User: How does a nanobody grip a surface where a few greasy side chains lie among acids and bases? The target is a serine/threonine protein phosphatase from Alphaproteobacteria.

Target sequence: MLYVIGDIHGYFDKLMTLMEHCRAHAGTCGERARFVLLGDYVDRGPDSKSVLAYLAGSPPGVEAIRGNHEQMMLNALDDADADVLWRHNGGEETLASYGASTVRGVPDDHLEMLRRLPLFIDDGLRLFVHAGIDPADPAARNAKILLWTRKHPLDAAILPRFIVHGHTPTSDQKPDLRPNRLNLDTGAGYGRALTAGVFNENGKTPLGFIDNAGEYVANCQNCCAPAGYSAQ

Starting nanobody: QVQLQESGGGLVQAGGSLRLSCAASGSIDNIEAYGWYRQAPGKQRELVAHSKIGRPPYYADSVKGRFTISRDNAKNTVYLQMNSLKPEDTAVYYCNAIYYGDDRGYQLYWGQGTQVTVSS

Here is the predicted structure of the unmutated complex.
């Protein structure tokens, strides 16, 4: 069972609680949980340090991609204007969680983990990306578009991958499921719920959604992931 | 393009007050944040305050409680009210603006600076 988590923004307790609910749900389906995290681990929230420490420990069954906030944090190392941009976007809260006055006060193993984060994960069915893709050229992998875009394909567009992304908070603070994409940024960084999309290993579209309060909303009837699709 | 024009600097006695203004013009609709920075002779430019639309202002510890950032949207002007001024507040003060592009990332615009001198 695959669980895909939207923008975390320094809410370590929401992340841990949500992952516990996801593992419990996978257990009720007779399956193991694995996770894909969609970026934006830092900034705004109170505990970016603990989120990065968790990821730096290489937790089993957890994959993470880079968000635009991780890129801004990395850019702040060597560029004074980038530091300005980062601090305006919540970098001060990240620094406060480390007790640091500059990004150079962040442990080197945390910074090196951030540098190794990929910009996307492509599993042949789904594309996991922080912000989205270029609707005019869906095969392109331009870093600025993958990290920053707020423009998305029309619902009628046929894509070779189902796009799973965050970055742009949804207007109703709920997952935004479209024919060709899912937005999981439900506004955790703004005090709202942290949300996971629930997927079969070989299914394009989500089975349902779980939030950090443990509320499950099914997208289909009787939709625990049956072992017959996972092929063991 | 964004253009920023600072004004209101000058010479003031310690314990006095000044109000800096920063008038913004050009493509201002996509500005997400304004900030004030300062640079003393021989030092690096440092953050004083920033204001994001829809967020509480942030202040550096050295100015917290003494300085206030505010906006007048009708005039497209950002202010820095500086009270209880100290000689160590002596610097060139710079306004900046952060412009947010859809898929191009951020752009940062700076004003020309205005001198503030606080005499003991």

Reply: It has to cover the nonpolar patches while giving nearby polar groups partners in place of water. The target offers helical residues, including Val84, Leu85, His88, Asn89, Glu92 and Glu93, and loop residues, including Arg44, Arg150 and Lys151. Numbering is sequential along each chain, not by an antibody scheme. All structures and binding effects here are computed rather than measured.

User: Binder Lys52 in CDR2 rests on target His88, and Asp102 in CDR3 on target Lys151. In the model, does Lys52Phe/Asp102Glu tighten or loosen the complex?

Reply: It loosens the modelled complex, so the start remains the incumbent, the best design so far. No reliable pose emerges to explain why.

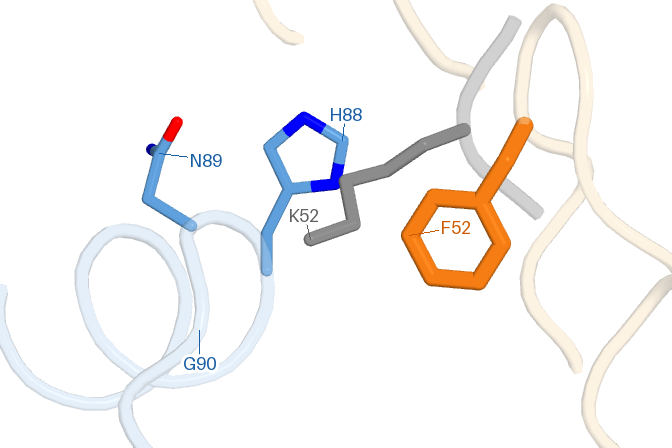
Lys52Phe near target His88, Asn89 and Gly90, with old side chains gray, new ones orange and target residues blue. These views use one predicted model apiece and draw its polar contacts as dashes; the text follows the consensus of the predictions, so the two can differ.

User: In CDR3, Tyr100 touches target Trp148 and hydrogen-bonds to Arg150 and His167. Tyr106 contacts target Met72, Leu85 and Trp148 and hydrogen-bonds to Asn89. Should Tyr100Arg/Tyr106Gln be avoided?

Reply: No, it boosts predicted binding and becomes the incumbent. Gln106 keeps the bond to target Asn89, but Arg100 sits near the like-charged Arg150, and binder Arg55 leaves target Tyr190. These contacts do not explain the gain.

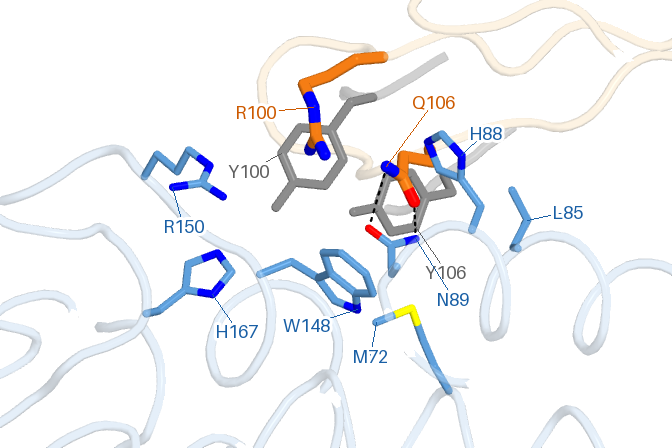
Tyr100Arg/Tyr106Gln amid target Leu85, Asn89, Trp148 and Arg150.

User: Binder Ala33 in CDR1 grazes target His88, while Ile98 in CDR3 lies against Leu85 and His88. Is Ala33Phe/Ile98Met favourable or unfavourable?

Reply: Strongly unfavourable in the prediction. No dependable pose results; crowding around target His88 is one possible cause.

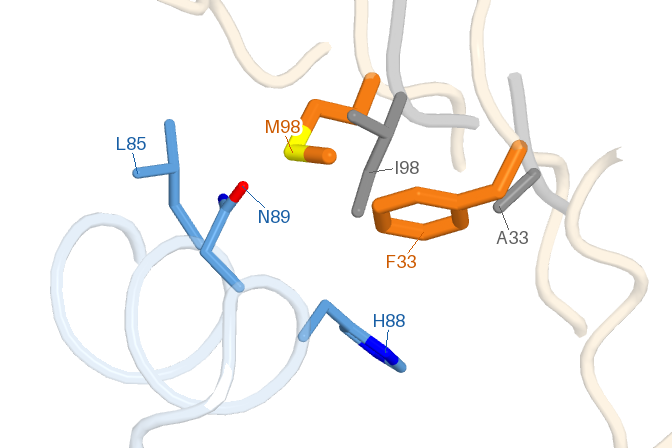
Ala33Phe/Ile98Met beside target Leu85, His88 and Asn89.

User: In CDR3, Asn96 brushes target Val84, Gly105 brushes Trp148, and Gln106 bonds to Asn89. Does Asn96Phe/Gly105Tyr/Gln106Met tighten or loosen the modelled complex?

Reply: It loosens it greatly. The pose shifts, with Phe96 on target Val84, Met106 on His88 and Tyr105 lacking a steady partner. Methionine cannot replace the amide's bond to Asn89, which may contribute.

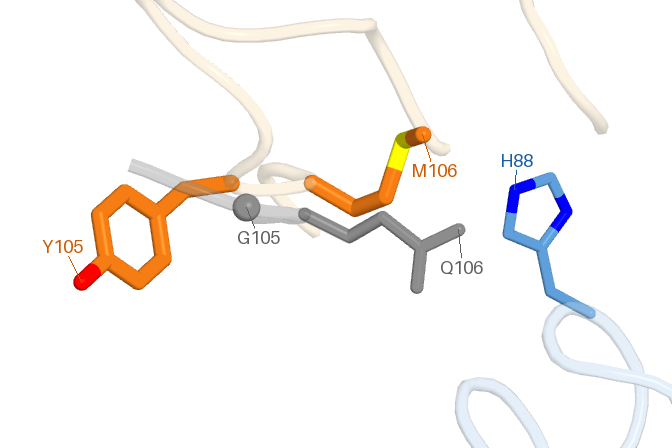
Gly105Tyr/Gln106Met near target His88, with the old binder overlaid on the new pose.

User: Binder Lys52 touches target His88 and bonds to its backbone. Leu108 in CDR3 covers target Asp81, Val84 and Leu85. Should Lys52Arg/Leu108Ser be avoided?

Reply: Yes, predicted binding drops sharply. Arg52 forms salt bridges with target Glu92 and Glu93, which also gain binder His50 and Arg55, respectively, as partners. Ser108, however, hardly reaches Asp81 and Leu85. The new polar links may not repay the lost nonpolar cover.

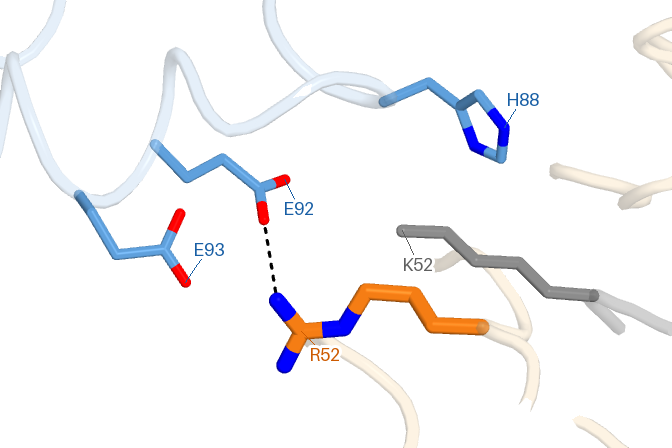
Lys52Arg with target His88, Glu92 and Glu93.

User: Is Leu108Lys alone, on that same patch of target Asp81, Val84 and Leu85, favourable or unfavourable?

Reply: Very unfavourable, the model predicts. It finds no trustworthy pose. Despite the nearby acid, a charge probably suits Val84 and Leu85 poorly.

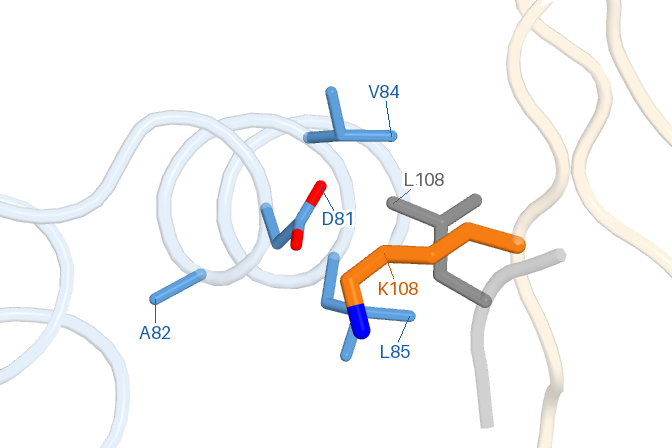
Leu108Lys beside target Asp81, Ala82, Val84 and Leu85.

User: Binder Tyr58 in CDR2 began against target Glu92 but has no steady contact in the incumbent. Does Tyr58Lys tighten or loosen the modelled complex?

Reply: It tightens it, making a new incumbent. Lys58 forms a salt bridge with target Glu93, and binder His50 now rests on and hydrogen-bonds to His88. The likely benefit is that an idle ring gives way to a charge complementing the acidic helix.

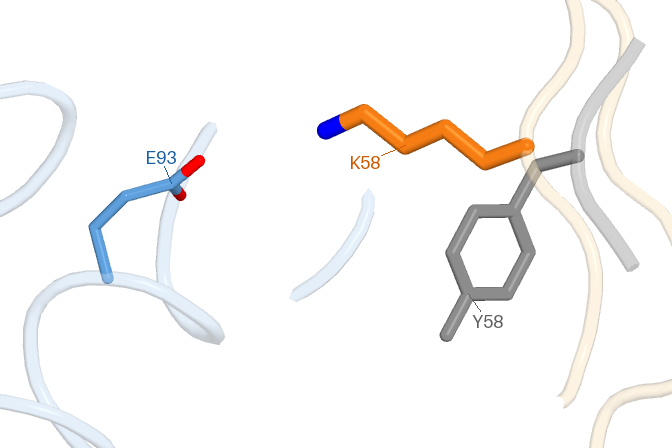
Tyr58Lys with target Glu93.

User: Binder Arg100 still sits near target Arg150. Should the reversal, Arg100Tyr, be avoided?

Reply: Not necessarily; it is predicted to be neutral, and the incumbent stays. Tyr100 lies against target Trp148 and Arg150, bonding to Arg150, His167 and the Trp148 backbone. Binder Gln106 gains Trp148, but Lys58 loses its salt bridge, perhaps cancelling the benefit. This hints that the earlier paired gain owed more to Gln106 than to Arg100.

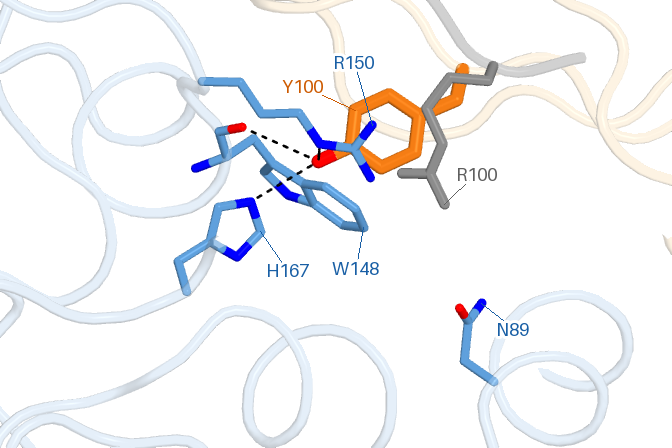
Arg100Tyr among target Asn89, Trp148, Arg150 and His167.

User: Binder Ile98 contacts target Leu85 and His88, Asp102 now has no steady partner, and Arg104 skims target Lys144. Is Ile98Trp/Asp102Glu/Arg104Asn favourable or unfavourable?

Reply: Markedly unfavourable by prediction, with no credible pose. Tryptophan may be too bulky against the helix, though its effect is not isolated.

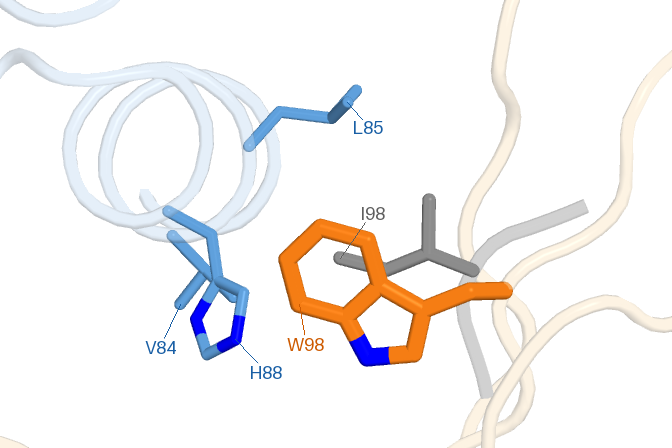
Ile98Trp near target Val84, Leu85 and His88.

User: With binder Arg104 skimming target Lys144, and Leu108 on Asp81, Val84 and Leu85, does Arg104His/Leu108Ile tighten or loosen the complex?

Reply: Neither; modelled binding is about unchanged, so the incumbent holds. His104 leans on target Lys144, and Ile108 keeps Asp81 and Val84 but not Leu85. A similarly sized hydrocarbon apparently covers enough of the patch.

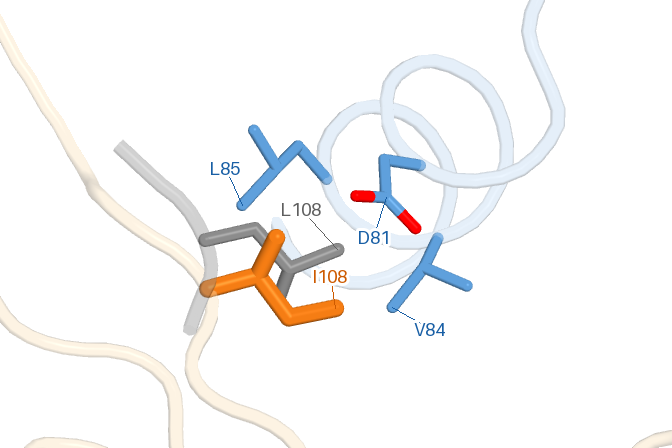
Leu108Ile with target Asp81, Val84 and Leu85.

User: Binder Lys58 pairs with target Glu93, Arg100 neighbours Arg150, and Leu108 covers the Val84 patch. Should Lys58Thr/Arg100Gln/Leu108Gly be avoided?

Reply: Yes, expected binding falls steeply. No pose is convincing, plausibly because a salt bridge and a nonpolar contact disappear together.

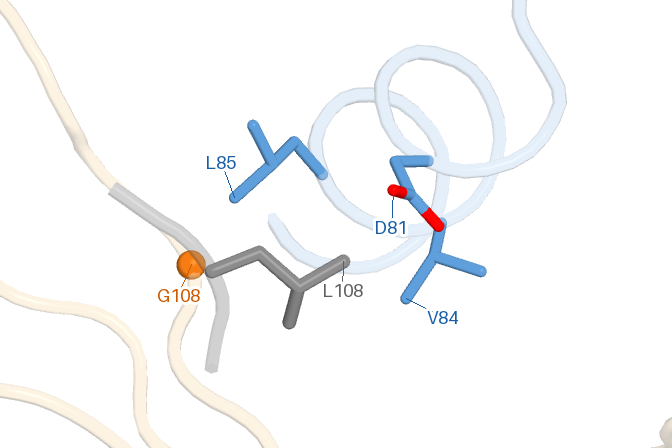
Leu108Gly beside target Asp81, Val84 and Leu85.

User: Binder Arg100, Arg104 and Leu108 lie by target Arg150, Lys144 and Val84, respectively. Is Arg100Tyr/Arg104Gln/Leu108Lys favourable or unfavourable?

Reply: Heavily unfavourable in the model, without a reliable pose. Lys108 is the main suspect, since it is damaging alone whereas Tyr100 is neutral.

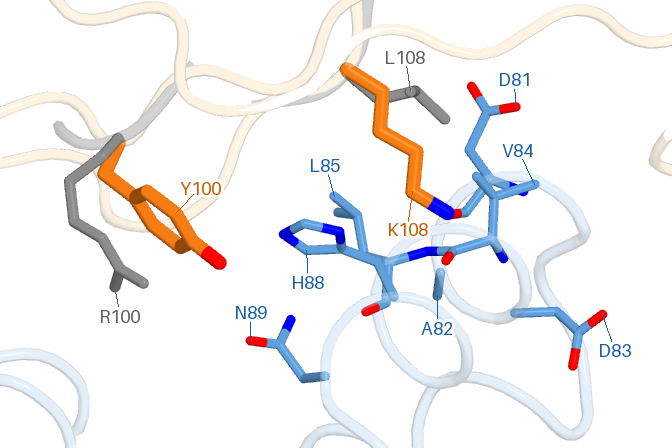
Arg100Tyr/Leu108Lys laid onto the earlier design's pose, near target Asp81, Val84, Leu85, His88 and Asn89.

User: In CDR3, Asp103 touches target Lys151, and Gly105 has no steady contact. Does Asp103Glu/Gly105Asp tighten or loosen the complex?

Reply: Neither; the prediction is much the same, and the incumbent stands. Glu103 only grazes target Lys151, Asp105 finds no lasting partner, and binder Arg100 moves away from Arg150. Acids that pair with nothing probably add little.

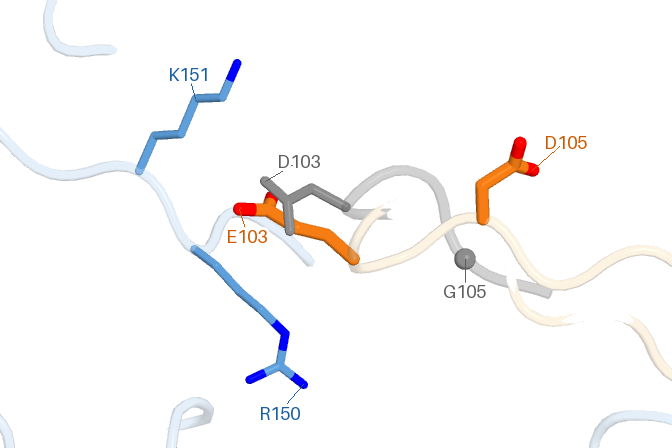
Asp103Glu/Gly105Asp near target Arg150 and Lys151.

User: Binder Lys52 rests on target His88, Arg55 in CDR2 has no steady contact, and Arg100 is near Arg150. Should Lys52Tyr/Arg55Phe/Arg100Tyr be avoided?

Reply: No, predicted binding improves, and this design takes over as incumbent. In a shifted pose, Tyr52 lies on target His88 and Asn89, bonding to the latter, and Phe55 meets Arg44 and Tyr190. Tyr100 contacts target Trp148 and Arg150 and bonds to both backbones.

Binder Glu32 trades a bond to target His88 for a salt bridge with Arg150. Binder Asn96 bonds to His88, Asp102 reaches Lys151, and Leu108 leaves Leu85. Replacing three positive charges with rings plausibly suits a surface bearing arginines, though no one substitution can claim the gain.

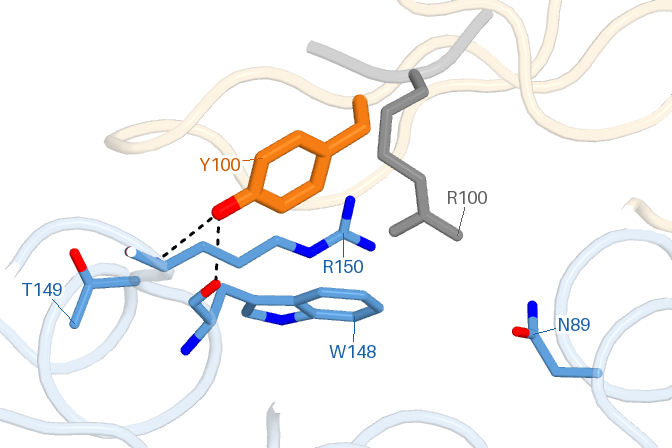
Arg100Tyr with target Asn89, Trp148, Thr149 and Arg150.

User: In CDR3, Gly101 has no steady partner, Asp102 forms a salt bridge with target Lys151, and Asp103 now brushes Lys144 and Ile145. Is Gly101Ile/Asp102Glu/Asp103Arg favourable or unfavourable?

Reply: Favourable in the prediction, so it becomes the incumbent. Glu102 gives up the salt bridge but still touches target Lys151, and bonds to Thr149 and the Arg150 backbone. Arg103 pairs with target Asp134, while Ile101 makes no steady contact. Binder His50 gains a bond to target Glu92, and Gln106 loses Leu85. The longer side chains seem to reach new polar partners, but their shares are unknown.

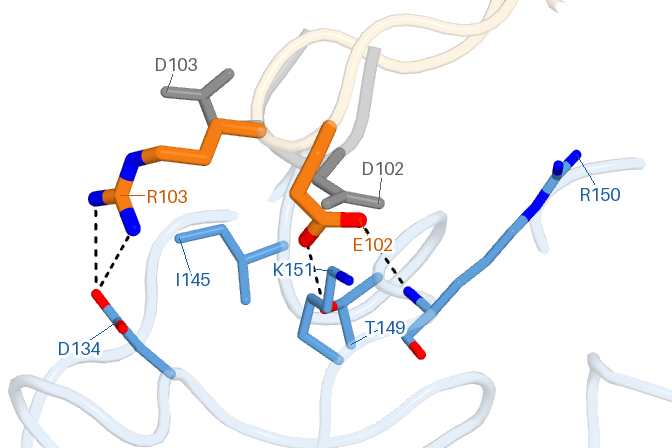
Asp102Glu/Asp103Arg among target Asp134, Ile145, Thr149, Arg150 and Lys151.

User: Binder Tyr52 touches target His88 and bonds to Asn89, and Ile98 contacts Leu85 and His88. Does Tyr52Phe/Ile98Val tighten or loosen the complex?

Reply: Neither; computed binding is about level, and the incumbent remains. Both keep their packing partners, the hydroxyl's bond to target Asn89 goes, and binder Gln106 regains Leu85. The ring probably matters more than its hydroxyl. Phe52 and Glu102 coexist here, so their poor showing in the starting design seems to depend on context.

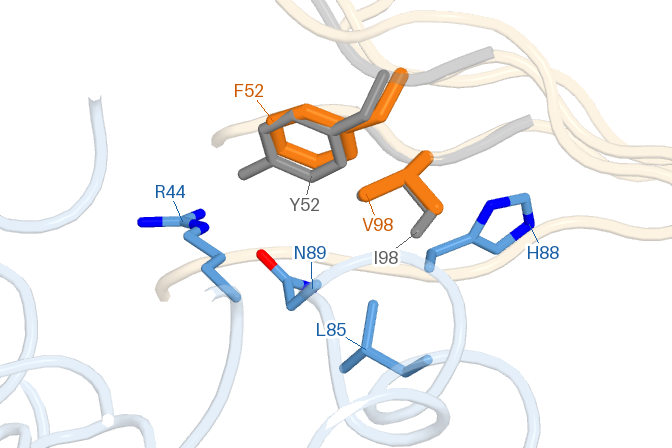
Tyr52Phe/Ile98Val with target Arg44, Leu85, His88 and Asn89.

User: Binder Ile98 lies on target Leu85 and His88, Arg103 pairs with Asp134, and Arg104 skims Lys144. Should Ile98Glu/Arg103Tyr/Arg104Lys be avoided?

Reply: Yes, predicted binding drops substantially. Glu98 touches target Leu85 and bonds to His88 and Asn89. Tyr103 bonds to target Asp134 and touches Ile145, and the Lys104 backbone bonds to Lys144. Binder Tyr100 gains packing on Trp148, but His50, Phe55 and Asn96 lose their links to target Glu92, Arg44 and His88, respectively. Partly burying an acid and surrendering a salt bridge may outweigh the new hydrogen bonds.

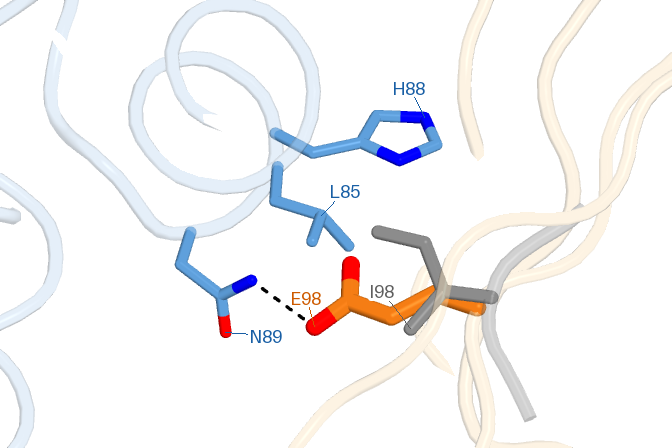
Ile98Glu beside target Leu85, His88 and Asn89.

User: Which design is best overall?

Reply: The one carrying Lys52Tyr/Arg55Phe/Tyr58Lys/Gly101Ile/Asp102Glu/Asp103Arg/Tyr106Gln, with Tyr100 restored. It is predicted to bind far better than the start, through a confidently modelled interface.

Final sequence: QVQLQESGGGLVQAGGSLRLSCAASGSIDNIEAYGWYRQAPGKQRELVAHSYIGFPPKYADSVKGRFTISRDNAKNTVYLQMNSLKPEDTAVYYCNAIYYIERRGQQLYWGQGTQVTVSS

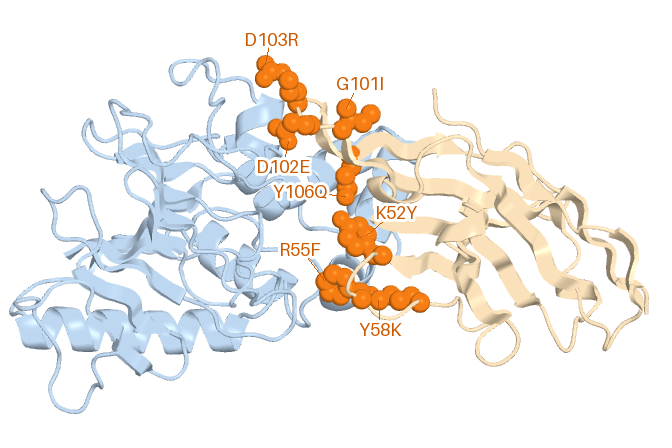
The whole final complex, with the target pale blue, the binder pale orange and side chains that differ from the start as orange spheres.

User: What does this target want from a binder?

Reply: The predictions favour nonpolar cover on the helix, with matched polar groups around it. Binder position 108 suits leucine or isoleucine, joining framework Tyr37 and Trp110 on target Val84, and position 98 suits isoleucine or valine against Leu85 and His88. Binder Ala33, His50, Asn96 and a ring at 52 also surround target His88, while Gln106 bonds to Asn89.

Further out, they favour binder Lys58 opposite target Glu93. The best design also sets Phe55 against target Arg44 and Tyr190, Arg103 against Asp134, and Glu32, Tyr100 and Glu102 along the Arg150 loop, though these features arise in combination.

The clearest thing to avoid is lysine at binder position 108. Serine or glycine there, methionine, tryptophan or glutamate at 98, and phenylalanine at 33 or 96 appear only in combinations predicted to bind far worse, so they warrant caution. In these models, extra polar contacts do not rescue designs that disturb the nonpolar cover.